The target is an antirepressor protein C-terminal domain-containing protein from a termite gut metagenome, and the sequence shown may be just one domain of it.

Target sequence: METGITLQQMDALKCAIGYRPYRVENGIHVSTRNWCGYRQEMPFWEDLVVKGYATKRLHRLFNETVYSLSESGIKYLENVLSVKIKIS

Starting minibinder, 89 residues: MMTKEEKYKETIKLLEEMEKKEYKDEDEFFDDLAKAGKLFRAASDEDSLDEVMKILDEVLADPTNTKKAVRRIRKIAKRAFAKYLKENN

Modelled complex:
């Protein structure tokens, strides 16, 4: 089922939720965000959107394309990292 | 080129002015908010920025209670600035 994503895409998913290994307590990473913004659309994020791992929106205040992990993207990252991710 | 301290000061000044200003035009409000937000983003730590981003997203989706949103952001900016000064003293 799972198709390959690049290392760049994996790093992007981690970055968007502010993943830090030292923040994992009792198998849970509490993330204070779920977004990453760019001045233009980014092909590696667009591929994640097509695959269902991310969503996007235009943020008119900063004039940026903002990407966030979907529920599926969060579950994918949880599986890869062997942690539970709580977006607060 | 502004220092982080100057960016914090200007951010807080802009937000204080926005709290007192009566906006007739929603576009004028969002122009001022964008100016303050860009300055704060350039100076702020990650956690404080994440707090402000949530408020910015709320007000973009529902621009009622704009005064409350500005006040909330100002309080975060003042706290973040105080933390910055303590850590860089």
């Amino acid at each position: 089922m799972e198709t390959g994503i690049t290392l760049q895409q994996m790093d992007a998913l981690k970055c968007a939720i502010g993943y830090r290994p030292y923040r994992v307590e009792n198998g849970i990473h509490v993330s204070t965000r779920n977004w990453c913004g760019y001045r233009q659309e980014m092909p590696f994020w667009e591929d994640l959107v097509v695959k269902g791992y991310a969503t996007k929106r235009l943020h008119r205040l900063f004039n940026e394309t903002v990407y966030s992990l979907s529920e599926s993207g969060i579950k994918y990252l949880e599986n890869v990292l062997s942690v539970k991710i709580k977006i607060s | 080129m502004m220092t982080k301290e100057e960016k914090y000061k200007e951010t807080i000044k802009l937000l204080e002015e926005m709290e007192k200003k009566e906006y007739k035009d929603e576009d004028e409000f969002f122009d001022d908010l964008a100016k303050a937000g860009k300055l704060f983003r350039a100076a702020s730590d990650e956690d404080s920025l994440d707090e402000v981003m949530k408020i910015l997203d709320e007000v973009l989706a529902d621009p009622t209670n704009t005064k409350k949103a500005v006040r909330r952001i100002r309080k975060i900016a003042k706290r973040a600035f105080a933390k910055y000064l303590k850590e860089n003293n």

The target's site includes a loop bearing R60, L61 and F62, flanked by strand residues R57, H59 and E64, and another loop bearing T32, R33 and W35. The binder meets it with helices 2 and 3. All structures and effects on binding described here come from computed models of the complex, not from measurements.

## Mutant 1: two lysines

What follows from changing the binder's R to K at position 41, in helix 2, and M to K at position 53, in helix 3?

Prediction: The mutant is a poorer predicted binder than the starting design. R41 lies against target F62 and forms a salt bridge with target E64, while M53 touches target W35 and F62. The mutant cannot be placed reliably. A charge among aromatic rings may be costly, but neither substitution can be blamed alone.

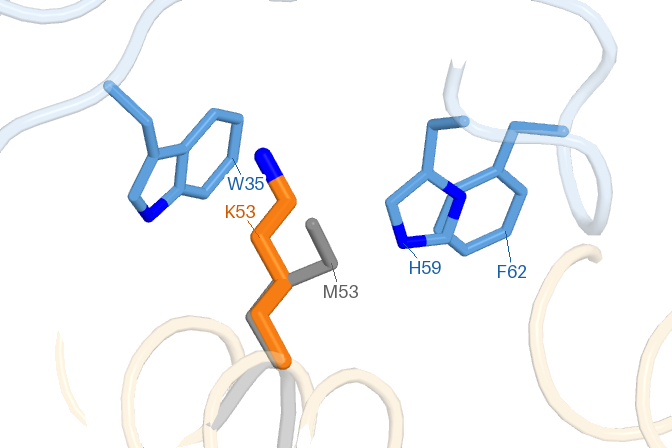
M to K at position 53, laid onto the earlier design's pose, with the old side chain gray, the new one orange and target W35, H59 and F62 blue. Dashes in these pictures mark polar contacts in a single prediction; some don't hold up in repeat predictions, and the text doesn't count them.

## Mutant 2: an acid in helix 3

How does L to E at position 60 fare?

Prediction: Predicted affinity decreases. The leucine rests against target H59, R60 and L61. Glutamate could in principle pair with the arginine, but no dependable binding arrangement emerges, and the starting design stays.

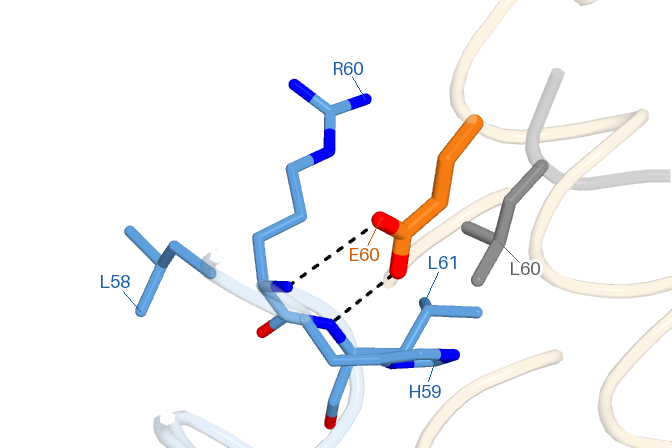
L to E at position 60, beside target H59, R60 and L61.

## Mutant 3: an added methyl

What does G to A at position 37, in helix 2, do?

Prediction: It is predicted to stabilize the complex. Glycine only grazes target F62, whereas alanine sets a methyl group against the ring, and binder M53 also gains contact with target H59. Filling a small gap probably helps, as may alanine's preference for helices. This becomes the best design so far.

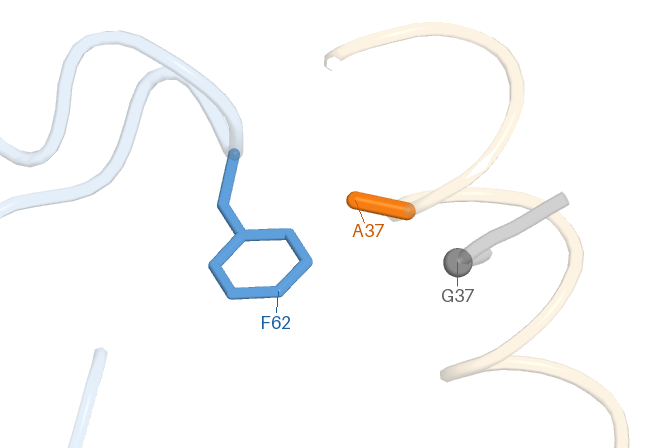
G to A at position 37, beside target F62.

## Mutant 4: glutamate with A37

With A37 in the binder, what comes of L to E at position 60?

Prediction: Predicted affinity is much lower than for the best design so far. Without leucine against target H59, R60 and L61, the binder's placement is again uncertain, suggesting that this design depends on that nonpolar packing.

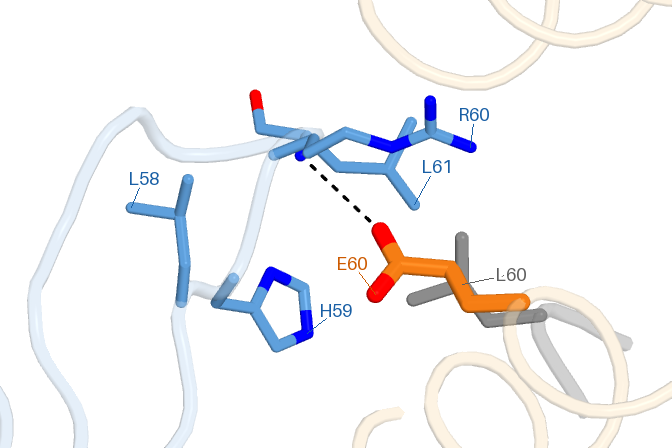
L to E at position 60, with target residues L58 through L61.

## Mutant 5: a longer acid

Does D to E at position 27, in helix 2, matter?

Prediction: Predicted affinity is essentially unchanged. Either acid forms a salt bridge with target R60, so the extra reach seems to add nothing. D27 stays.

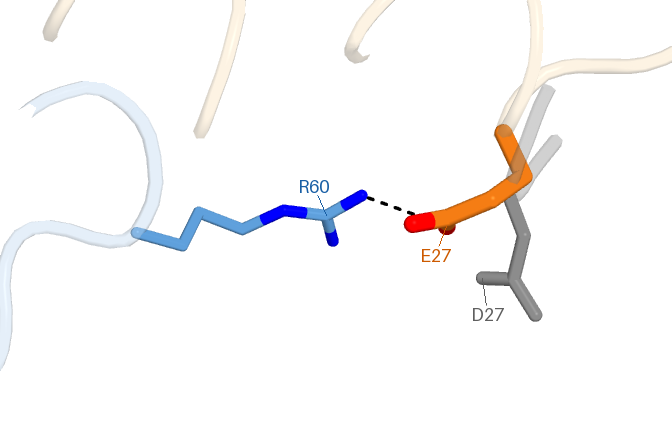
D to E at position 27, beside target R60.

## Mutant 6: two basic residues

What happens with R to K at position 41 and L to R at position 60?

Prediction: The pair is predicted to destabilize the complex greatly, and its new contacts cannot be trusted. Lysine may not reproduce R41's contacts with target F62 and E64, and an arginine replacing the leucine could repel target R60.

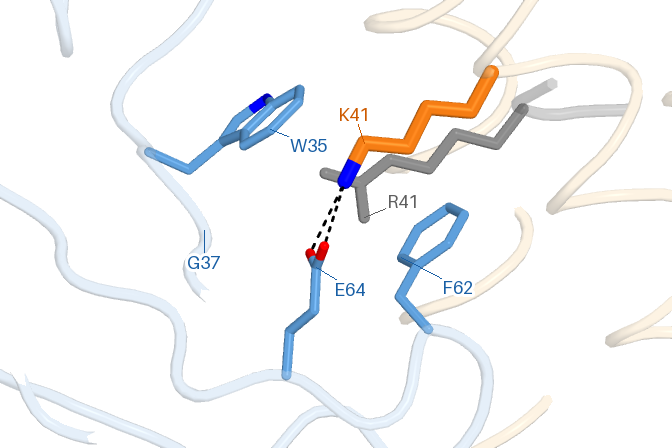
R to K at position 41, near target W35, F62 and E64.

## Mutant 7: rings at 49 and 60

How does helix 3 take L to F at position 49 together with L to F at position 60?

Prediction: The combination is computed to be unfavorable. F49 keeps the contact with target W35 and adds target F62, but binder M53 loses F62. F60 touches target R60 alone, giving up H59 and L61. The losses appear to outweigh the gain, and neither substitution is kept.

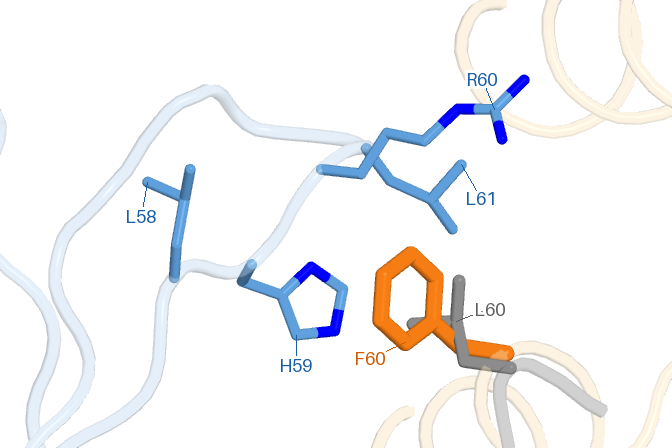
L to F at position 60, beside target H59, R60 and L61.

## Mutant 8: a tyrosine

What is the effect of M to Y at position 53?

Prediction: Predicted affinity decreases sharply. Flexible methionine fits among target W35, H59 and F62. Tyrosine's rigid shape or its hydroxyl may be hard to accommodate, but the modelled complex is too uncertain to tell.

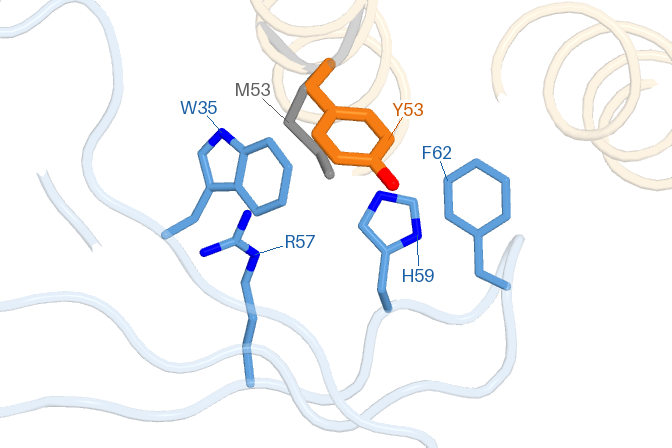
M to Y at position 53, among target W35, R57, H59 and F62.

## Mutant 9: an acid at 53

And M to E at position 53?

Prediction: This mutant is a far poorer predicted binder, with no well-defined position on the target. Taking methionine's place among target W35, H59 and F62 would probably strip water from the carboxylate, which is costly.

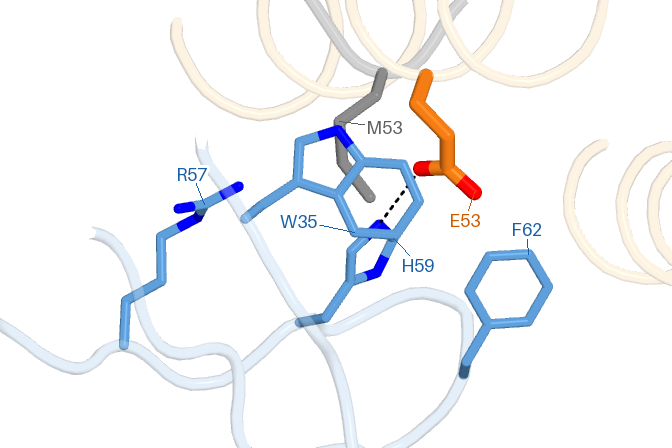
M to E at position 53, among target W35, R57, H59 and F62.

## Mutant 10: a ring on each helix

What about L to F at position 33, in helix 2, with D to W at position 50, in helix 3?

Prediction: Predicted affinity is lower. In the best design so far, L33 touches target L61, while D50 lies against target R33 and hydrogen-bonds to target W35. Crowding or loss of that bond could be responsible, though there is no reliable structure to show it.

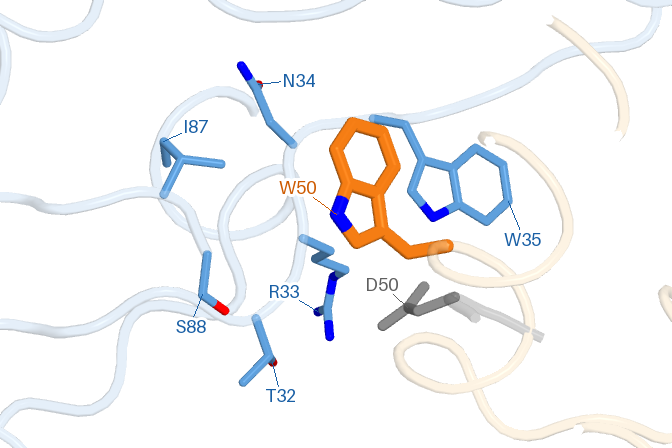
D to W at position 50, near target T32, R33, W35 and S88.

## Mutant 11: two fewer charges

How does the binder respond to E to V at position 26 and E to S at position 46?

Prediction: The pair is computed to be about neutral. In the best design so far, E26 in helix 2 only brushes target R60, as E46 in helix 3 does target R33. Neither replacement makes a lasting contact, so little seems to be at stake. Both glutamates stay.

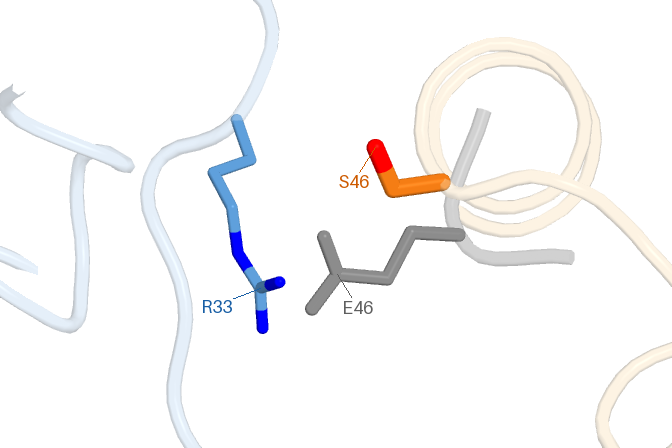
E to S at position 46, near target R33.

## Mutant 12: rings at 49 and 53

What results from L to F at position 49 with M to F at position 53?

Prediction: Predicted affinity increases greatly. F49 adds target F62 to its contact with W35. F53 keeps methionine's contacts with target W35, H59 and F62 and also reaches V66, while binder D50 gains a salt bridge with target R33.

The rings, a helical turn apart, plausibly cover this aromatic patch more fully. The contrast with tyrosine at 53 could reflect the absent hydroxyl or the accompanying F49, so the credit goes to the pair. Both enter the best design so far.

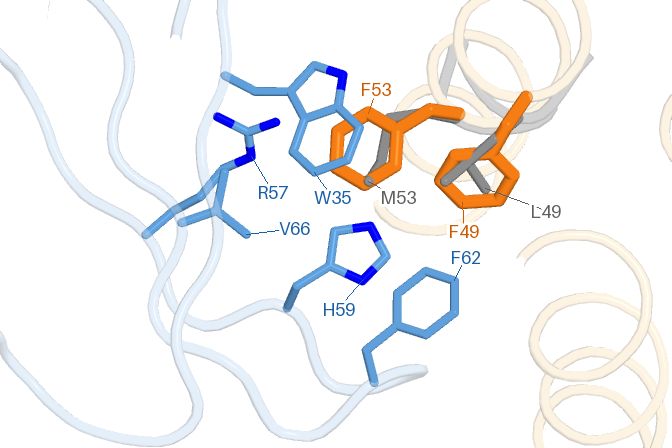
M to F at position 53 and L to F at position 49, with target W35, H59, F62 and V66.

## Mutant 13: a histidine

How does L to H at position 60 affect this design?

Prediction: It is predicted to destabilize the complex. Histidine still touches target H59 and R60 and adds a hydrogen bond to the R60 backbone. However, it loses target L61, and binder F53 loses target F62. The new bond apparently does not repay the lost packing.

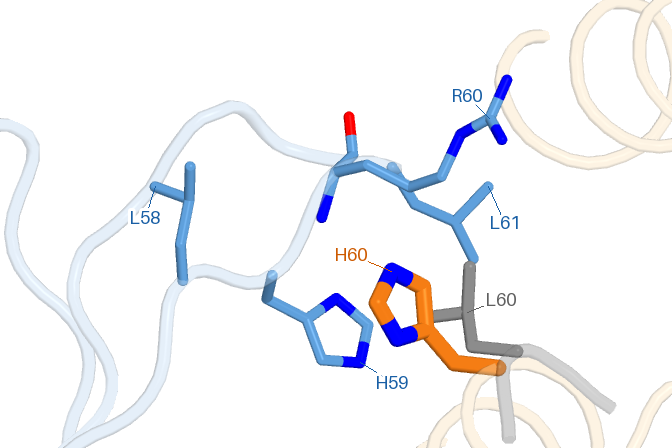
L to H at position 60, beside target H59, R60 and L61.

## Mutant 14: two changes in helix 2

What do F to H at position 30 and A to G at position 37 do together?

Prediction: They give a poorer predicted binder. F30 lies against target R60 and L61, whereas the more polar H30 touches and hydrogen-bonds to R60 but misses L61. Glycine scarcely reaches target F62, and binder L60 loses target R60. Since alanine alone is computed to be favorable in mutant 3, its removal probably contributes.

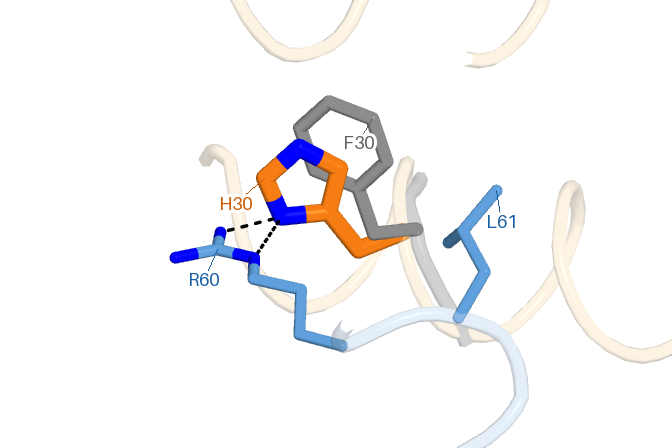
F to H at position 30, beside target R60 and L61.

## Mutant 15: glutamate with F49 and F53

What does L to E at position 60 do in a binder carrying A37, F49 and F53?

Prediction: Predicted affinity is higher. Glutamate preserves leucine's contacts with target H59, R60 and L61, and adds a salt bridge with R60 and hydrogen bonds to the backbone of R60 and L61. Binder E26 also pairs with target R60, and binder D57 settles against target H59, although F53 loses target F62.

The same substitution is computed to be unfavorable in mutants 2 and 4, and only F49 and F53 distinguish this sequence from mutant 4. They may anchor helix 3 well enough for glutamate to form bonds that need precise geometry. E60 joins the best design so far.

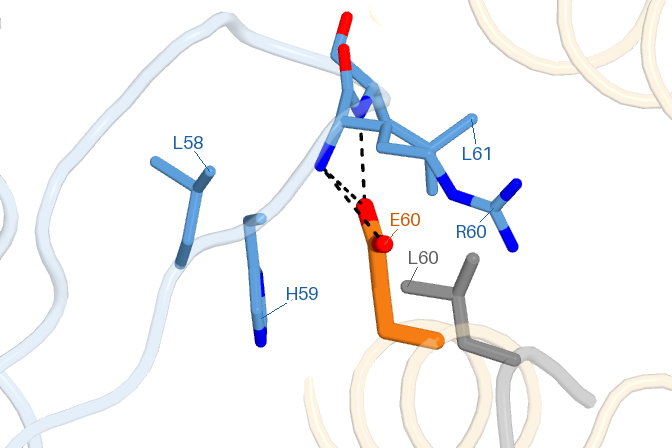
L to E at position 60, with target L58, H59, R60 and L61.

## Mutant 16: a leucine and an amide

What comes of F to L at position 30 with D to N at position 50?

Prediction: Predicted affinity stays about the same. L30 keeps target L61 but loses target R60. N50 gives up the salt bridge with target R33, yet still touches it, keeps the hydrogen bond to target W35 and adds one to target T32. These changes may offset each other, and neither substitution is carried forward.

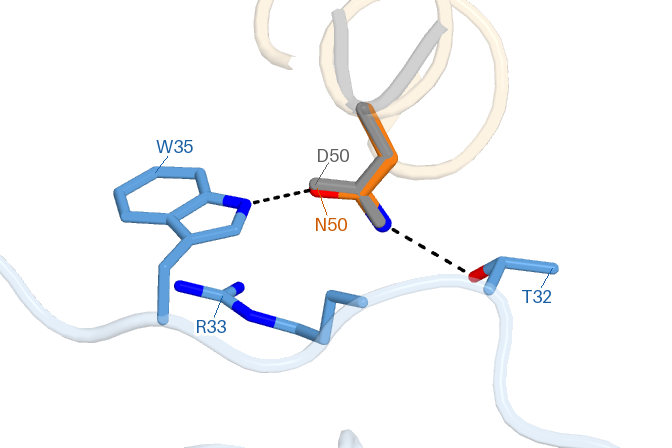
D to N at position 50, beside target T32, R33 and W35.

## The resulting design

The best design overall is mutant 15, a far better predicted binder than the start, with a confidently modelled interface. It carries G to A at position 37, L to F at position 49, M to F at position 53 and L to E at position 60.

Final sequence: MMTKEEKYKETIKLLEEMEKKEYKDEDEFFDDLAKAAKLFRAASDEDSFDEVFKILDEVEADPTNTKKAVRRIRKIAKRAFAKYLKENN

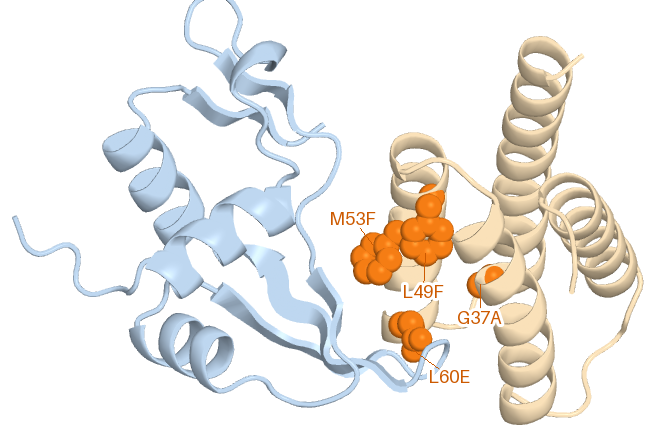
The whole final complex, with the target pale blue, the binder pale orange and the side chains that differ from the start as orange spheres.

## What this target wants

The predictions favor nonpolar cover for the target's L61, F62 and W35. Binder F30, L33, A34 and L56 surround L61, alanine at 37 fits against F62, and phenylalanines at 49 and 53 together cover W35 and its neighbors.

Around this core, the favored design matches charges: binder R41 with target E64, D50 with target R33, D57 with target R57, and E26 and E60 with target R60. At binder position 60, glutamate is favored only with both phenylalanines present, and leucine is otherwise preferred. Positions 26, 27 and 46 appear tolerant in the designs where they are varied.

The predictions argue against glutamate or tyrosine alone at 53 and histidine at 60. Less certainly, because they come only in paired substitutions, they disfavor lysine at 41 or 53, arginine or phenylalanine at 60, histidine at 30, and bulky rings at 33 and 50. Overall, they favor establishing the nonpolar core before adding polar bonds at its edge.